User: The target is a bacterial stress responsive A/B barrel domain.

Target sequence: MIRHMLLVRWKPEFPEAQRQDWLDKVRALPEKIETIRSLSVGADVLDGQRSWDHGLVADFDSLDDVRAYAVHPDHLPLIAISGPNTEAMASVDFTI

Starting minibinder: SFEYLLEVLKENLSKEELIKKIEINIKEALKEKRKSGLYSEKFVKNLEKVSEEEVKKAKKLKDVEEVKELLTAMVYALMGKYN

All structures and outcomes here are computed rather than measured, with each change judged by how a structure prediction model scores the interface.

What happens with A73I and N83S in the binder?

Expert: Predicted binding is weaker, so the starting design remains the running best. Binder Ala73, in helix 4, sits against target Leu76, Ile79 and Ala80. The binder's terminal Asn83 touches target Trp22 and hydrogen bonds with His4, Tyr69, His75 and Ser82. The model cannot place the variant reliably, so crowding by isoleucine and the shorter reach of serine are both only possible causes.

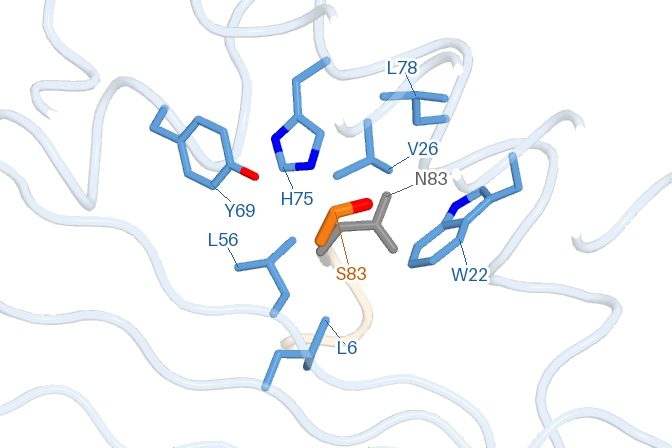
N83S near target Trp22, Tyr69 and His75, with the old side chain gray, the new one orange and target residues blue. Dashes in these pictures mark polar contacts in a single prediction; the text goes by what most predictions agree on, which may be fewer bonds.

User: What about M74F?

Expert: The modelled interaction is essentially unchanged, and the substitution is not kept. Binder Met74 in helix 4 only grazes target Leu76, whereas phenylalanine rests on both Val71 and Leu76. Binder Phe43 and Leu47 also gain contacts, but Lys81 loses a hydrogen bond to the backbone of target Thr86, so gains and losses may cancel.

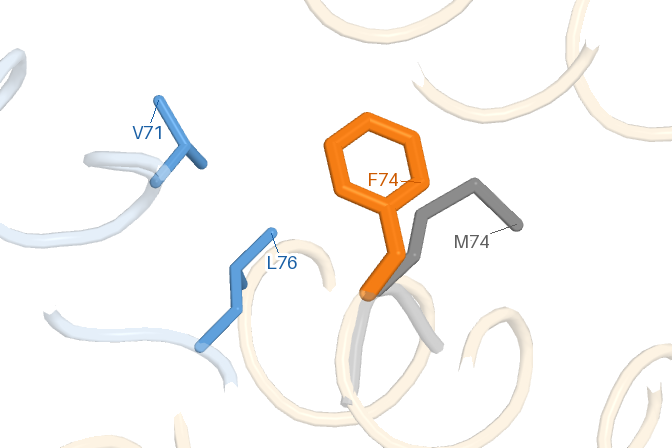
M74F beside target Val71 and Leu76.

User: And A73L with Y82W?

Expert: By the model, this variant is far less likely to bind. Binder Tyr82, in the tail, normally lies against target Tyr69, Ala70, His75 and Ile79. Both substitutions enlarge side chains already touching the target, which suggests overcrowding, but there is no dependable pose to confirm it.

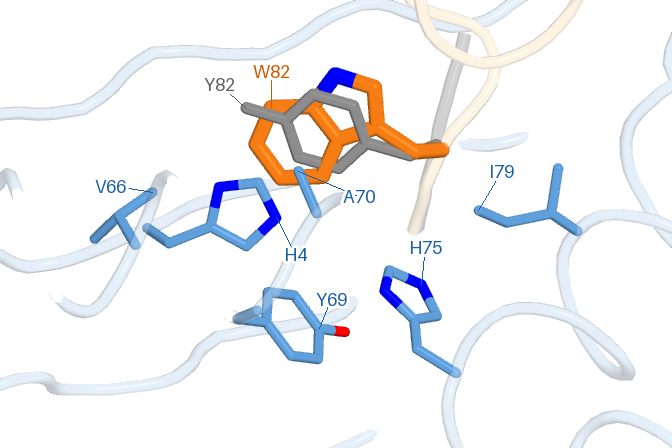
Y82W among target Tyr69, Ala70, His75 and Ile79.

User: What if A73L is paired with E69D?

Expert: Predicted binding is much weaker, again without a reliable placement. Binder Glu69 in helix 4 only brushes target Ala80, so shortening it while keeping its charge looks mild. Every variant so far that enlarges binder Ala73 fares poorly, which points to limited room there, although none isolates that change.

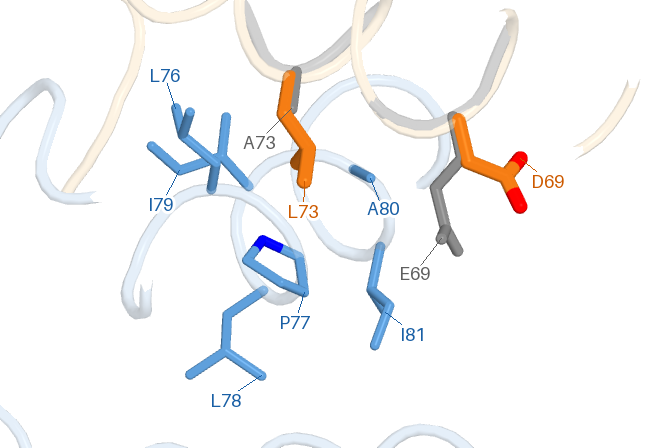
A73L and E69D, laid onto the earlier design's pose, near target Leu76, Ile79 and Ala80.

User: How do E54Q and A73G fare?

Expert: The modelled interaction gets stronger, and this variant becomes the running best. In helix 3, binder Glu54 hardly reaches target Leu76, while the neutral glutamine settles against it. Binder Gly73 has only faint contact with target Leu76, Ile79 and Ala80. Removing a charge beside leucine may help, as may removing a methyl group between closely facing helices, but neither substitution can take the credit alone.

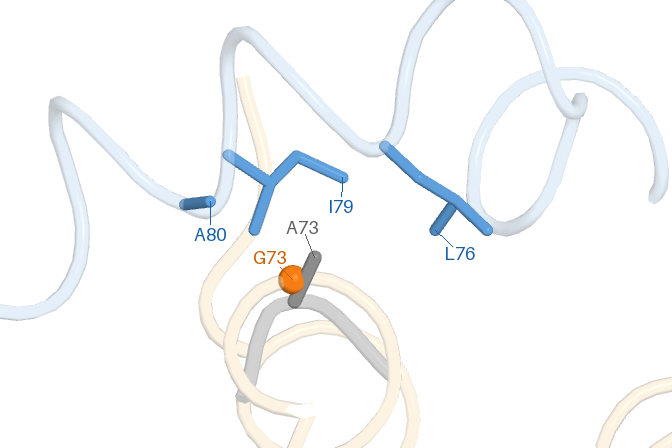
A73G opposite target Leu76, Ile79 and Ala80.

User: What does F2P do on that background?

Expert: It is superior by the score and is carried forward. Binder position 2 lies in the N-terminal loop, where neither phenylalanine nor proline makes lasting contact with the target, so the contacts do not explain the gain.

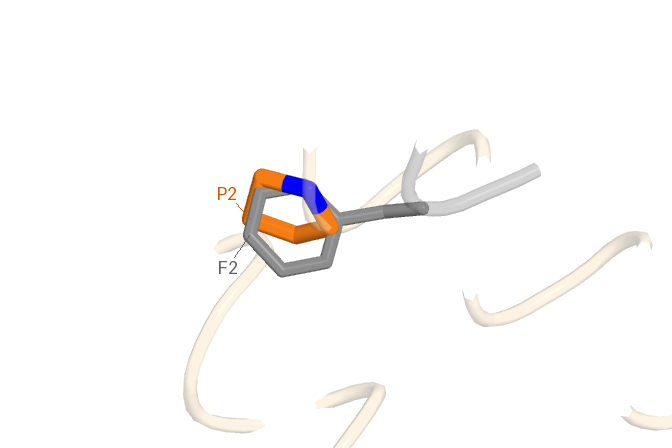
F2P, with no target residue close enough to be drawn.

User: What about A77I?

Expert: Predicted binding becomes far weaker. Binder Ala77 in helix 4 lightly touches target Ala70, Val71, Leu76 and Ile79, and isoleucine presses on the latter three. Elsewhere, binder Leu38 and Tyr39 lose target Arg67, and binder Leu47 loses target Val71. New contacts, including a salt bridge from binder Lys42 to target Asp64, do not compensate. The branched side chain probably acts as a wedge that shifts the binder.

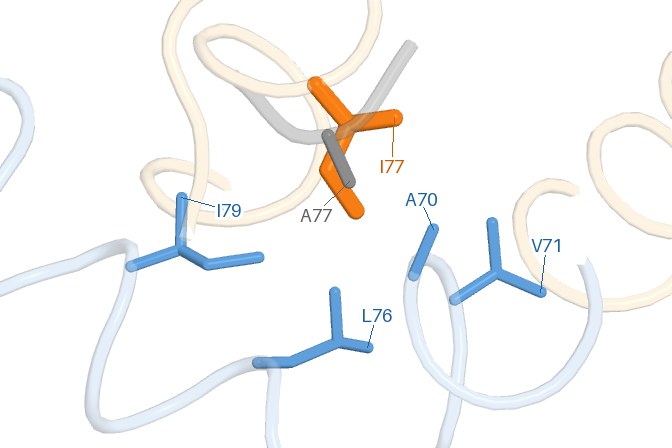
A77I facing target Ala70, Val71, Leu76 and Ile79.

User: And T72L together with A77V?

Expert: That pair is inferior to the running best by the score. Binder Thr72 in helix 4 covers target Ala80 and Pro84, but leucine keeps only Ala80. Binder Val77 leans on target Ile79, and binder Leu38 and Tyr39 again release target Arg67. That repeated loss fits the idea that bulk at 77 displaces the binder, though T72L may contribute.

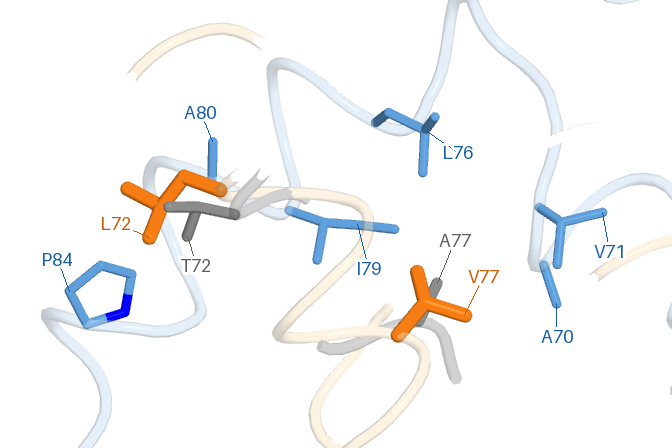
A77V and T72L near target Val71, Ile79, Ala80 and Pro84.

User: How does Y82R compare?

Expert: It is about as likely to bind, by the model, so binder Tyr82 stays. Arginine retains contact with target Ala70 and Ile79 but gives up Tyr69 and His75. The binder also loses contacts with target Arg67 and Pro84, while its Lys42 gains a salt bridge to target Asp64, which may offset the losses.

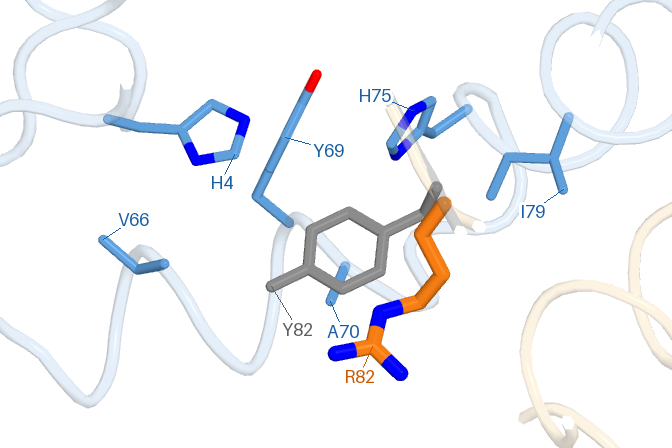
Y82R near target Tyr69, Ala70, His75 and Ile79.

User: And Y82I?

Expert: Predicted binding is again about level, and the running best stands. Of the tyrosine's target partners, isoleucine keeps only Ala70, and binder Thr72 slips off target Pro84. Since two quite different replacements are tolerated, the ring at binder position 82 seems to matter less than its contacts suggest.

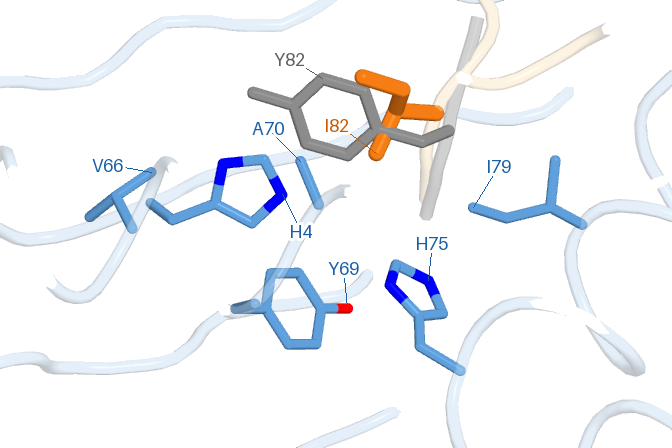
Y82I near target Tyr69, Ala70, His75 and Ile79.

User: What happens with K81H?

Expert: The score shows no real difference, and lysine is retained. In the binder's tail, Lys81 hydrogen bonds to target Gly83 and Thr86 and lies along Met89. Histidine merely skims target Ile79, but binder Asn83 gains hydrogen bonds with target His75 and Leu78. The tail may compensate by settling differently.

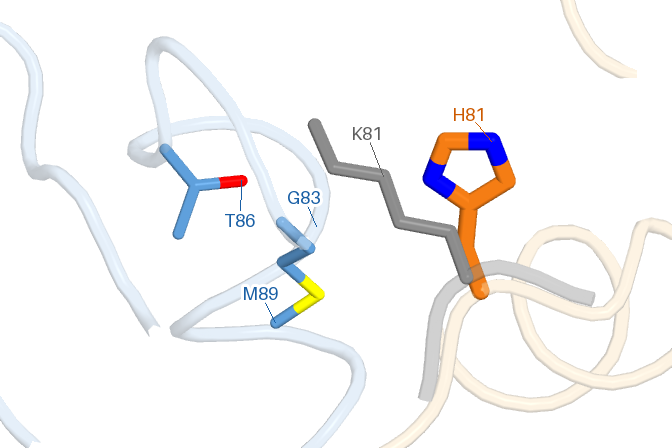
K81H beside target Gly83, Thr86 and Met89.

User: What about Y76Q with A77V?

Expert: The modelled interaction gets much weaker. Binder Tyr76 in helix 4 lies over target Gly83 and Pro84, and glutamine keeps both while adding Ile79. Binder Val77 also meets target Ile79. Despite some new contacts elsewhere, binder Leu38 and Tyr39 lose target Arg67, as in every variant that enlarges position 77. Giving up a flat ring against glycine and proline could add to the cost, but the two effects are not separated.

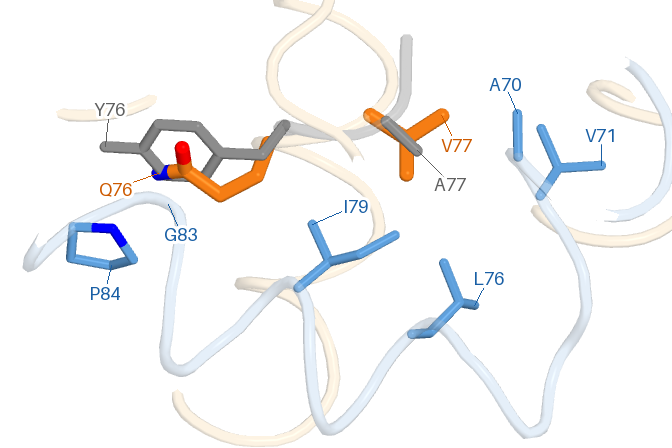
Y76Q and A77V near target Ile79, Gly83 and Pro84.

User: What does F43I do?

Expert: Predicted binding is stronger, making this the new running best. Binder Phe43 in helix 3 contacts target Arg67, while isoleucine fits against both Asp64 and Arg67. Binder Val50 also moves from target Pro73 to Val71. The more compact side chain may let helix 3 sit better along the target helix.

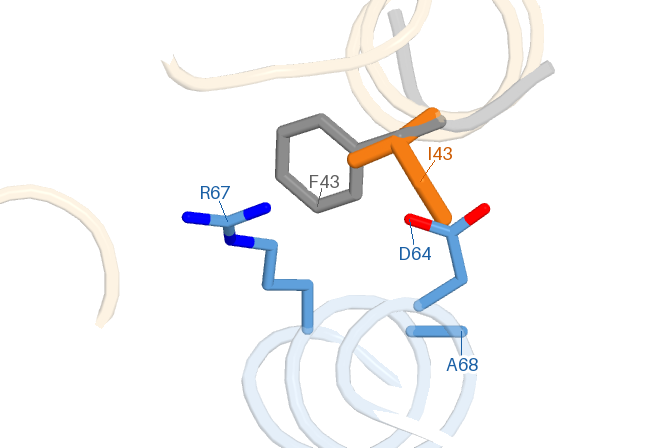
F43I beside target Asp64, Arg67 and Ala68.

User: How does N83V fare?

Expert: The model rates it less likely to bind. Valine keeps the backbone hydrogen bond to target His4 and touches Leu6, Trp22 and His75, but lacks asparagine's side-chain bonds to His75 and Ser82. The backbone bond to target Tyr69 goes too, and binder Lys81 loses its bonds to the backbone of target Gly83 and Thr86. This site appears to need polar partners that a hydrophobic side chain cannot supply.

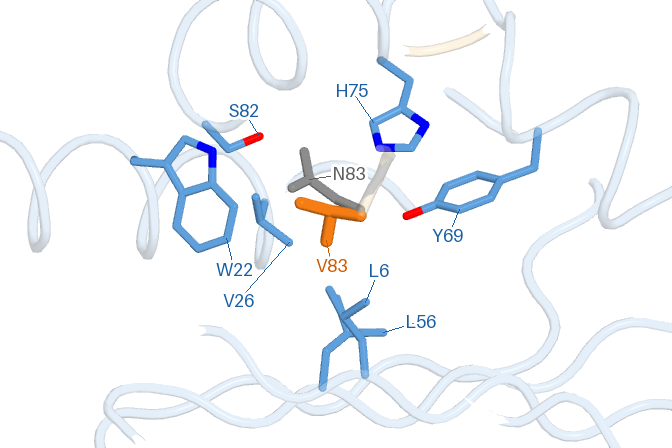
N83V among target Leu6, Trp22, Tyr69, His75 and Ser82.

User: And G73D?

Expert: This variant is far inferior by the score. Binder Gly73 sits just off target Leu76, Ile79 and Ala80, and with aspartate the model finds no convincing arrangement. The substitution probably forces both bulk and an unpaired charge into a tight, nonpolar gap. Here the sensitivity of position 73 shows without an accompanying change.

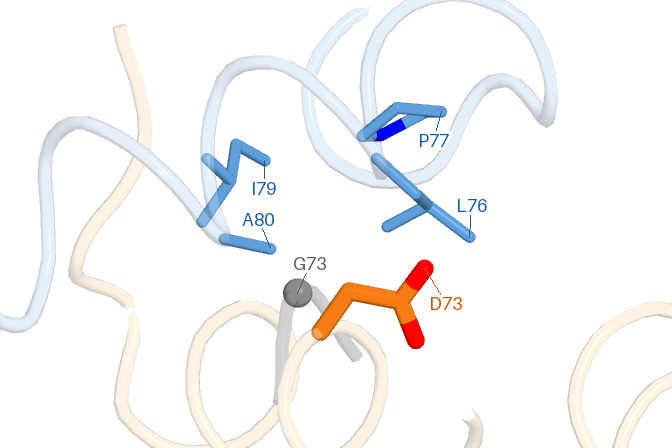
G73D opposite target Leu76, Ile79 and Ala80.

User: What about T72I and N83R?

Expert: Together they make predicted binding much weaker. Binder Ile72 preserves threonine's contacts with target Ala80 and Pro84. Binder Arg83 loses asparagine's hydrogen bonds and only grazes target residues such as His4 and His75, while binder Lys81 detaches from target Gly83. Arginine seems too long for the site and is the likelier cause, though this pair cannot establish that.

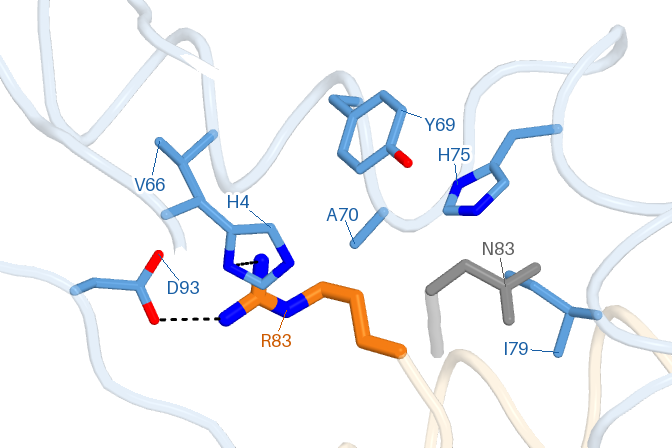
N83R near target His4, Tyr69, His75 and Asp93.

User: What happens with N46D?

Expert: The modelled interaction weakens. Binder Asn46 in helix 3 is in slight contact with target Ala68 and Val71. Aspartate makes no sustained contact, and binder Val50 loses target Val71 as well. Because the size hardly changes, a charge beside this nonpolar patch is the probable problem.

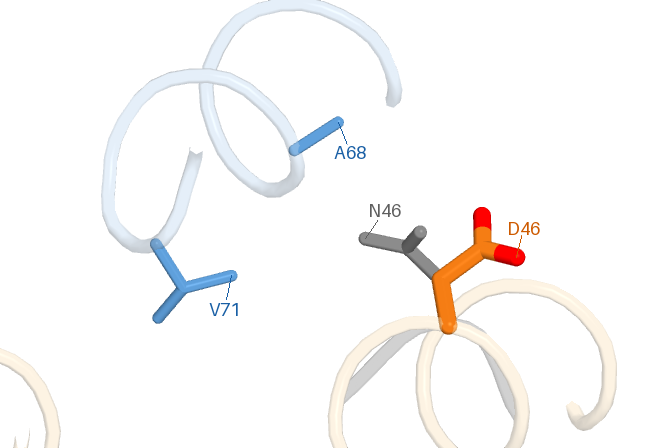
N46D beside target Ala68 and Val71.

User: And N46L with M74F?

Expert: By the model, this variant is more likely to bind, and both substitutions join the running best. Binder Leu46 rests against target Ala68 and Val71, which asparagine only brushes. Binder Phe74 contacts target Val71 and Leu76, as methionine already does in this background. Better hydrophobic coverage by leucine is a plausible explanation, but M74F's earlier neutral result comes from a different background, so it may contribute here.

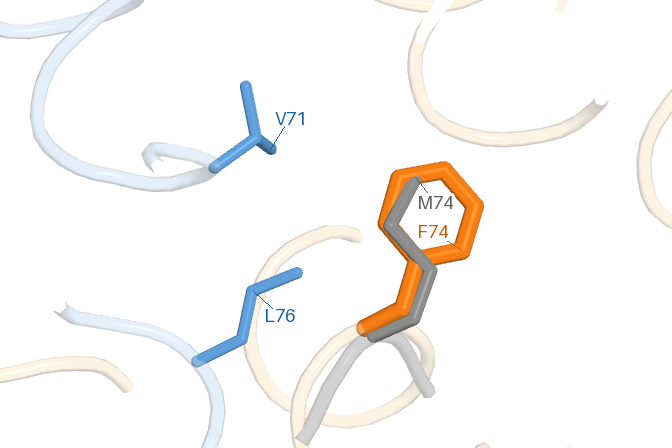
M74F against target Val71 and Leu76.

User: What does E28K do?

Expert: Predicted binding gets stronger, and the substitution is kept. Binder position 28 lies in helix 2, and neither glutamate nor lysine has a persistent target partner. The charge is reversed, but the contacts offer no explanation for the gain.

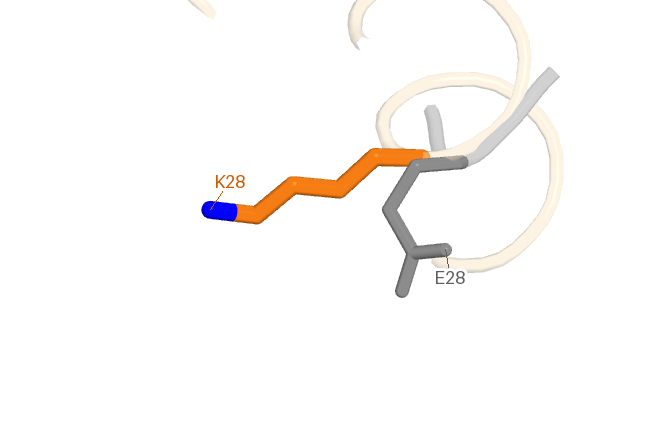
E28K, with no target residue near enough to be drawn.

User: Which design is best overall?

Expert: The variant carrying F2P, E28K, F43I, N46L, E54Q, A73G and M74F is far superior to the start by the score, and its interface is confidently predicted.

Final sequence: SPEYLLEVLKENLSKEELIKKIEINIKKALKEKRKSGLYSEKIVKLLEKVSEEQVKKAKKLKDVEEVKELLTGFVYALMGKYN

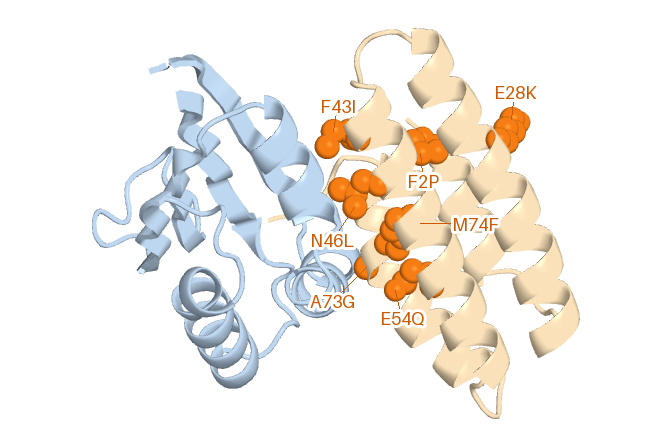
The whole final complex, with the target pale blue, the binder pale orange and side chains that differ from the start as orange spheres.

User: What does this target want from a binder?

Expert: The predictions favor hydrophobic coverage of target Ala68, Val71 and Leu76, supplied by binder Leu46, Leu47, Val50 and Phe74. Next to that patch, binder Ile43 and the loop from Leu38 to Ser40 engage target Asp64 and Arg67. Binder Thr72 and Tyr76 cover the surface around target Pro84, although neither is varied alone.

In the tail, they favor a compact polar side chain, binder Asn83, that hydrogen bonds to target His75 and Ser82. Binder Lys81 and Tyr82 also contact the target but tolerate some replacements.

Where helix 4 passes target Leu76 and Ile79, the model prefers very small binder residues, Gly73 and Ala77. It disfavors bulk at either position, even when that adds local contact, as well as aspartate at binder position 46 or 73 and replacements that remove Asn83's hydrogen bonds.